# Designing a minibinder against a Brevundimonas recombinase family protein

A protein surface that mixes hydrophobic and charged groups poses a double problem. A binder has to cover the hydrocarbon side chains closely while leaving the polar ones with partners or access to water. The site here, on a recombinase family protein from Brevundimonas, was such a surface: largely helical, with alanine, valine and leucine interspersed among amides and acids.

Target sequence: MSDKKPKRACIYAYTAQTCSPEVDKQVLACRAVALANDFAIEKTEIDGGRSGPNMIGRDGLARVLQAAEAGEFDTLIIKSLDRLGRDANVSASILVRLQMYRIQLVTADAGVISLEDAAVRMVEGAGALQRQARQ

Starting minibinder, 77 residues: RSLKEEMIEFLKDFKERYARNDKKLDRYIKVIEKIEDEDTRIAIMELFLGILDSMASGNKEARRKIRKFLKKIRKLR

Co-folded model of the target and the binder:
Amino acid sequence: MSDKKPKRACIYAYTAQTCSPEVDKQVLACRAVALANDFAIEKTEIDGGRSGPNMIGRDGLARVLQAAEAGEFDTLIIKSLDRLGRDANVSASILVRLQMYRIQLVTADAGVISLEDAAVRMVEGAGALQRQARQ
Amino acid sequence: RSLKEEMIEFLKDFKERYARNDKKLDRYIKVIEKIEDEDTRIAIMELFLGILDSMASGNKEARRKIRKFLKKIRKLR
């Protein structure tokens, strides 16, 4: 008698570049994490940059958040925290949504990360990005 | 009194009333103090309030206080 169920994972990959191998490498890294942890992969969403203005549409991310709200998965796997975005405010807002939907965050680079630790890292990274943008 | 000071005061008061020995609240206060961008601070505070609300299940008074402040924060987004 076992009531333990494997975690249900969604993989999200993103690149601003038009090169498809970058996203493929992210997906492979995320799949390796899922296999190592016996996660069931329920969904894989990809936002790849083609040509376009500064903000490329993130339809894949929107579908991830919709699926999370619907309870379709409980674990989000990304390559690294910067795959959520370069803007700390946008990234923090995504963490709010993950918390609201009770989604565990896993990075291929560092494993399971708490949402509060993710927020701290993004706040520290946002300071560096702001200085870089001004230079 | 600024919104930043209101956030810090909320966290300190919440800690004293409901979580005196919980270092999580001390960490939240330090993070809120360090954030320079107001929009980012608002988003991070919303995250922290959501985490506290989830942890406060079973304490209706604590949840009511969290949700009241969370409602204020969400109007600013």

All structures and binding effects described here were computed, and none should be taken as an experimental result. Each trial altered the parent sequence, meaning the best design up to that point.

## 1. L47F

With L47F included, the binder was predicted to fall far short of the parent sequence. Leu47, on the binder's third helix, had nestled against target Leu95, Val96, Gln99 and Leu115, whereas the variant could not be placed reliably. Phenylalanine is also hydrophobic, but its rigid ring probably did not fit the space that leucine filled.

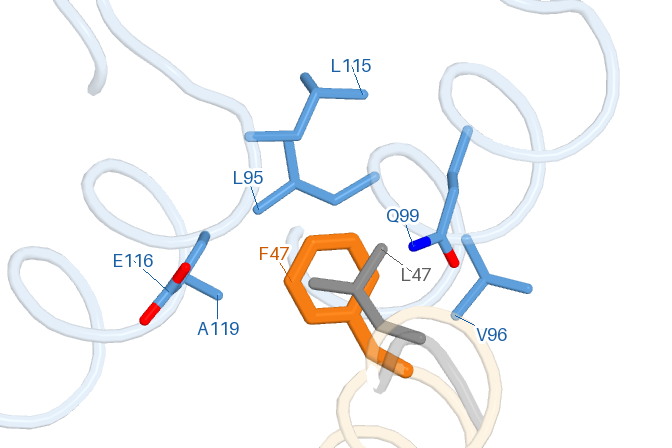
Close-up of L47F near target Leu95, Val96, Gln99 and Leu115, with the old side chain gray, the new one orange and target residues blue. Only one of the repeated predictions is pictured each time, with dashes for its possible hydrogen bonds; some don't hold up in repeat predictions, and the text doesn't count them.

## 2. F48I

For F48I, predicted affinity dropped sharply. Phe48, also on helix 3, had only grazed target Glu116, yet the isoleucine variant had no dependable binding arrangement. So faint a contact does not explain the loss; the ring may have supported the binder's own fold.

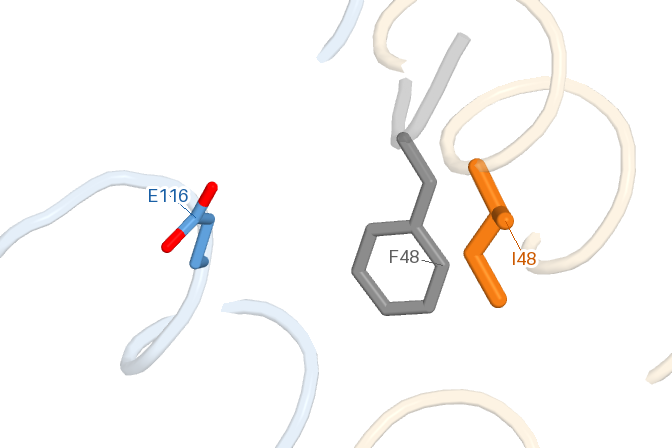
Close-up of F48I with target Glu116.

## 3. T40S

The T40S variant was modelled to bind worse than the parent sequence. Thr40, early in helix 3, had rested on target Ala88, while serine merely brushed Ala88 and Asn89. Serine keeps threonine's hydroxyl but lacks its methyl, which likely supplied the packing. A new hydrogen bond from binder Ser54 to target Gln99 did not make up the difference.

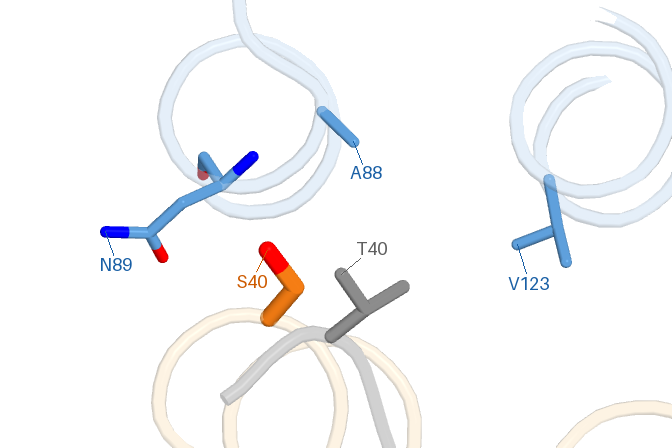
Close-up of T40S with target Ala88, Asn89 and Val123.

## 4. I44R

The I44R substitution greatly loosened the binder's predicted hold. Ile44, on helix 3, had lain against target Ala92, Ala119 and Val123, and with arginine no credible complex emerged. A long, charged side chain plausibly found neither room nor a polar partner in this hydrophobic patch.

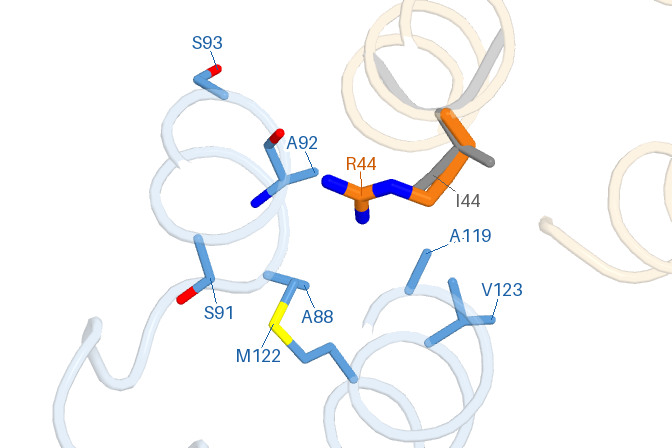
Close-up of I44R laid onto the parent's pose, with target Ala92, Ala119 and Val123.

## 5. K24R

Following K24R, the binder was expected to grip the target more tightly. Lys24, on helix 2, had formed a salt bridge with target Glu116. Arginine preserved it and also packed against that glutamate, suggesting that its broad guanidinium group added surface contact to the charge pairing. K24R was carried forward.

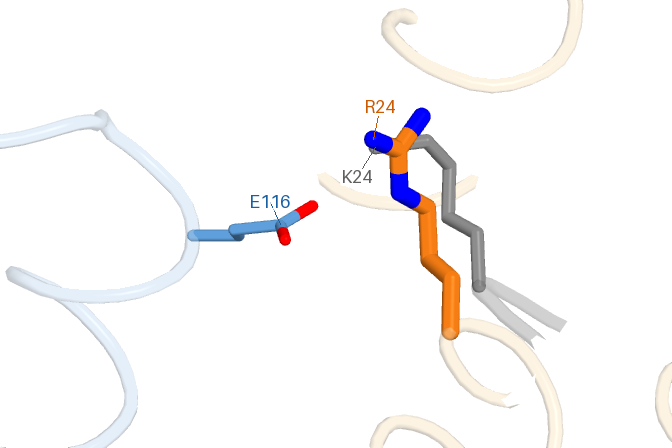
Close-up of K24R with target Glu116.

## 6. V31I and R77N

With V31I and R77N in place, predicted engagement was much poorer than the parent's. On helix 2, Val31 had touched target Val123, whereas isoleucine met Val120, and binder Arg27 lost its own packing there. At the binder's C terminus, Arg77 had hydrogen-bonded to target Ser93, but the shorter asparagine made no lasting contact. Binder Ile51 gained packing on target Gln99. Either substitution could have caused the decline, and neither was kept.

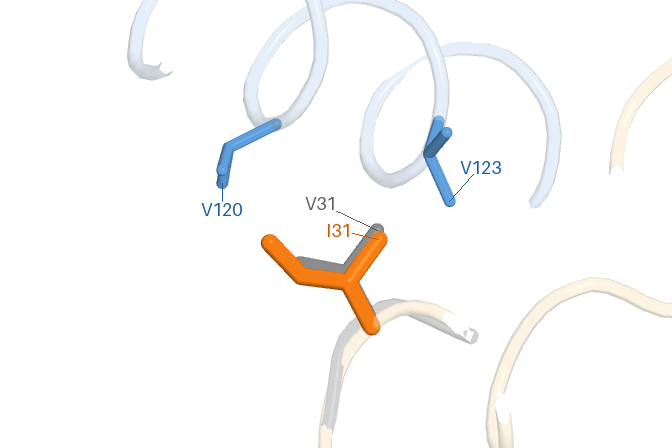
Close-up of V31I with target Val120 and Val123.

## 7. E46A

Carrying E46A, the binder was predicted to trail the parent sequence badly. Glu46, on helix 3, had leaned on target Val96, which alanine scarcely reached. Glutamate's methylene groups can cover a hydrophobic neighbor while its charge stays in water, so length probably mattered here. The hydrogen bond from binder Arg77 to target Ser93 also vanished, although binder Ile51 gained contact with target Gln99.

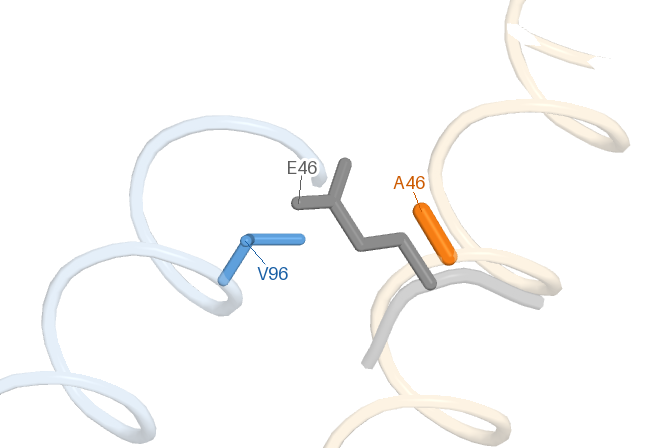
Close-up of E46A with target Val96.

## 8. A43K

With A43K, computed affinity rose above that of the parent sequence. Ala43, on helix 3, had packed only on target Ala92. Lysine lay across Asn89, Ala92 and Ser93 and hydrogen-bonded to Asn89 and Ser93. Its hydrocarbon stem and amino tip seemed well matched to this partly polar patch.

Binder Thr40 also gained a hydrogen bond to target Asn89. Binder Arg77 lost its bond to Ser93, so that contact was evidently dispensable in this setting. A43K joined the parent sequence.

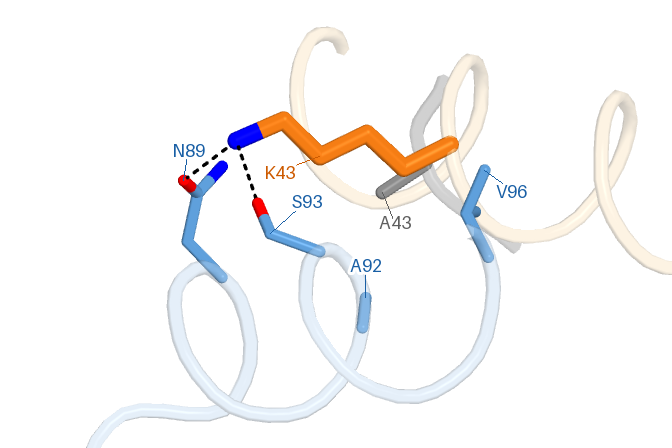
Close-up of A43K with target Asn89, Ala92, Ser93 and Val96.

## 9. R24Y and G50M

For the variant combining R24Y and G50M, modelled binding was far weaker. Arg24 had paired with target Glu116, and Gly50, on helix 3, had made a backbone hydrogen bond to target Gln99. The variant's placement was uncertain. Tyrosine removed a positive charge and methionine added bulk where the backbone approached the target, but their effects could not be separated.

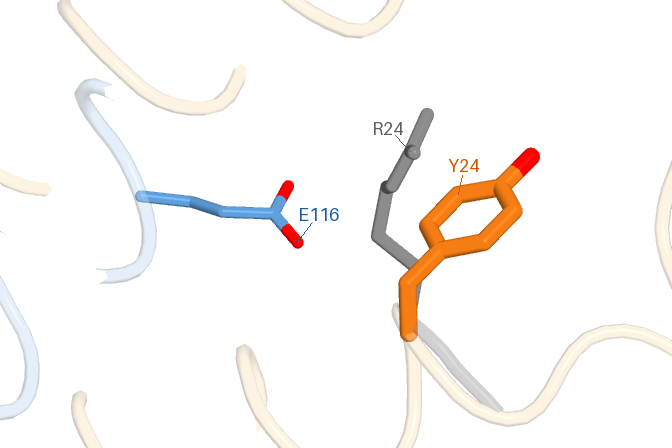
Close-up of R24Y laid onto the parent's pose, with target Glu116.

## 10. F48R

F48R left the predicted grip much looser. Phe48 had only skimmed target Glu116 and Ala119, and arginine yielded no trustworthy complex despite the nearby acid. As with isoleucine, direct contacts offered little explanation, and a structural role for phenylalanine remained plausible.

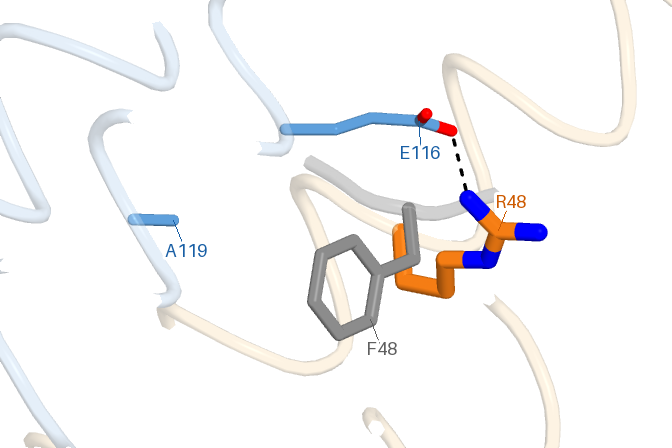
Close-up of F48R with target Glu116 and Ala119.

## 11. D39E

After D39E, the binder was expected to hold about as tightly as the parent sequence. Both aspartate and glutamate at this helix 3 position made only glancing contact with target Asn89. An extra methylene at the interface's edge apparently changed little, and Asp39 was retained.

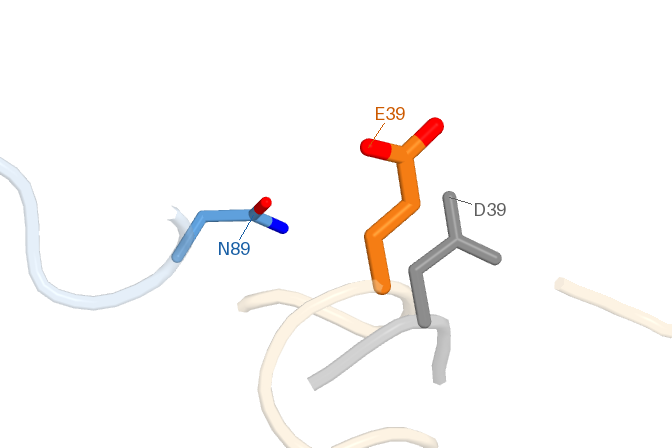
Close-up of D39E with target Asn89.

## 12. K34Y and F48W

With K34Y and F48W, the target was engaged far less well in the prediction. Lys34, on helix 2, had formed a salt bridge with target Glu124, while Phe48 had lightly touched Glu116 and Ala119. No reliable arrangement was found for the variant. The lost charge, the larger ring at position 48 or both could have been responsible.

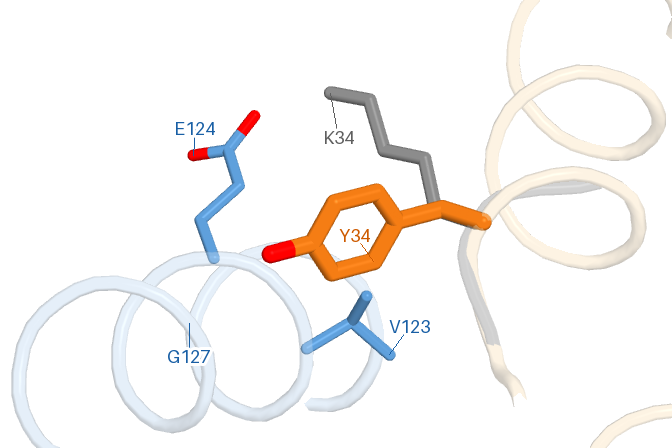
Close-up of K34Y laid onto the parent's pose, with target Val123, Glu124 and Gly127.

## 13. I44F

A binder containing I44F was predicted to underperform the parent sequence. In this parent, Ile44 packed on target Ala92, while phenylalanine reached Ala88, Ala92, Ala119 and Val123. Binder Phe48 gained packing on Ala119, but binder Lys43 lost its packing on Ala92. Wider contact need not mean better fit: the ring may have crowded its neighbor, though its hydrophobicity perhaps made it less disruptive than arginine.

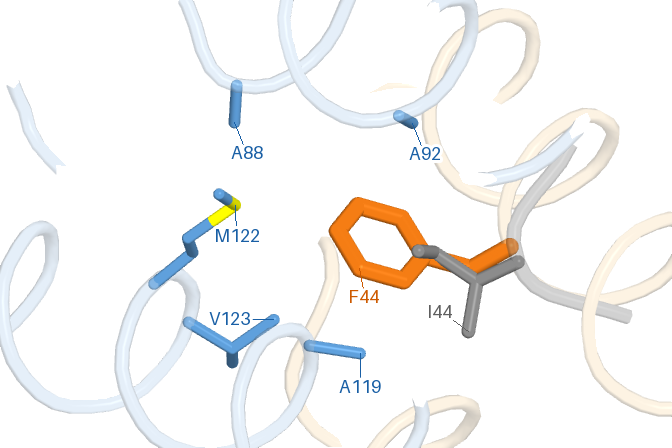
Close-up of I44F with target Ala88, Ala92, Ala119, Met122 and Val123.

## 14. E46D and G50T

For E46D with G50T, predicted affinity fell steeply. Aspartate kept Glu46's charge but hardly reached target Val96, echoing the alanine variant. Threonine packed on target Gln99 in place of Gly50's backbone hydrogen bond, and binder Leu47 lost contact with Val96. The shorter acid and the added bulk may both have hurt, but neither was tested alone.

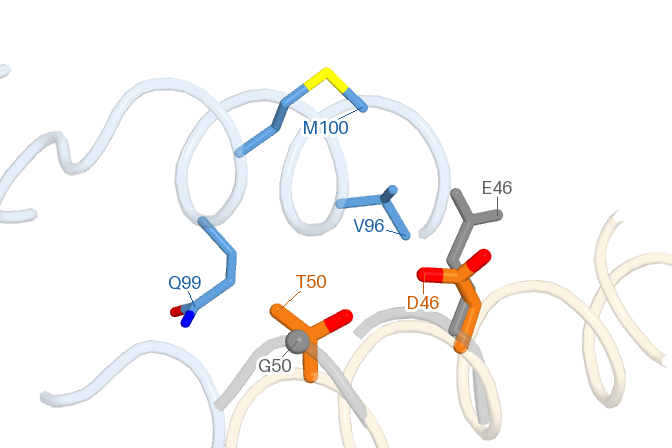
Close-up of E46D and G50T with target Val96, Gln99 and Met100.

## 15. V31T and S54Q

The variant with V31T and S54Q was modelled to bind better than the parent sequence. Val31 had by then contacted target Val120 and Val123; the similarly shaped but more polar threonine kept only Val123. On helix 3, Ser54 had just brushed target Gln99, whereas the longer glutamine packed against Arg102 in a target loop. That added reach may have helped, but the gain belonged to the pair, and both were carried forward.

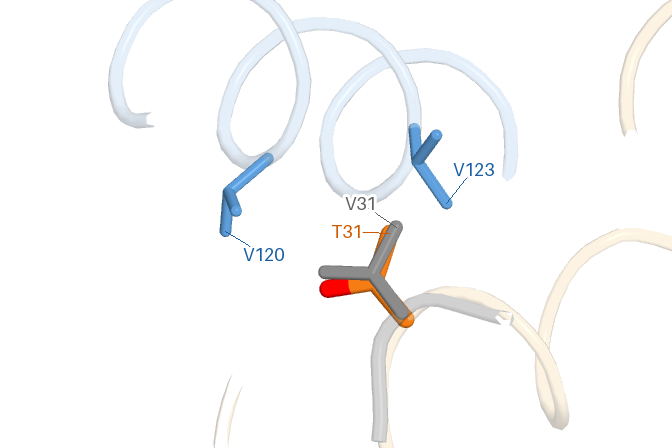
Close-up of V31T with target Val120 and Val123.

## 16. R27Y

R27Y weakened the binder's computed hold. Arg27, on helix 2, had formed salt bridges with target Glu116 and Asp117 while packing on Val120. Tyrosine kept the packing and hydrogen-bonded to Asp117, and binder Thr31 gained contact with Val120. A neutral hydroxyl was probably a poor replacement for a positive charge beside these acids, and Arg27 stayed.

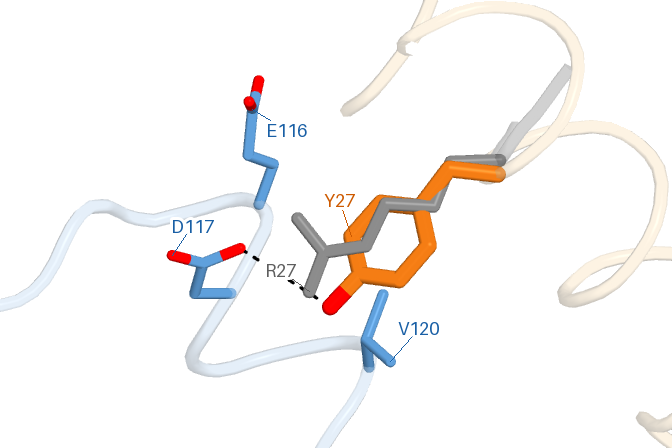
Close-up of R27Y with target Glu116, Asp117 and Val120.

## The final design and what the target favored

The best design came from trial 15 and carried K24R, V31T, A43K and S54Q. It was predicted to bind far better than the starting design, with a confidently modelled interface.

Final sequence: RSLKEEMIEFLKDFKERYARNDKRLDRYIKTIEKIEDEDTRIKIMELFLGILDQMASGNKEARRKIRKFLKKIRKLR

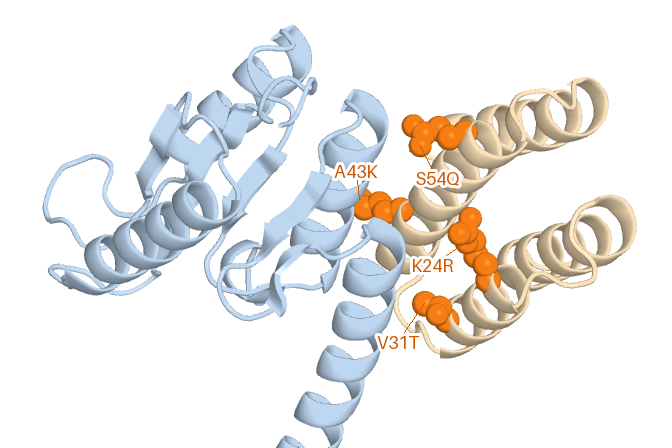
The final complex, with the target pale blue, the binder pale orange and side chains that differ from the start shown as orange spheres.

Along binder helix 2, the predictions favored positive charge facing the target's acids: Arg24 at Glu116, and Arg27 at Glu116 and Asp117. Binder Tyr28 also hydrogen-bonded to Glu116, and Lys34 paired with Glu124, though neither was tested alone.

Along helix 3, they favored moderately sized aliphatic side chains on the hydrophobic surface, with Ile44 on target Ala92 and Leu47 among Leu95, Val96, Gln99 and Leu115. Around these, they preferred polar residues with enough hydrocarbon to pack: Thr40 at target Ala88, Lys43 across Asn89 and Ser93, and Glu46 over Val96. Binder Thr31 at target Val123 and Gln54 at Arg102 were supported only as a pair.

The predictions argued against phenylalanine at binder positions 44 and 47, positive charge at 44, shorter side chains at 40 and 46, and loss of charge at 27. They also favored keeping Phe48, despite its modest target contact, and more tentatively Gly50, whose backbone bonded to target Gln99.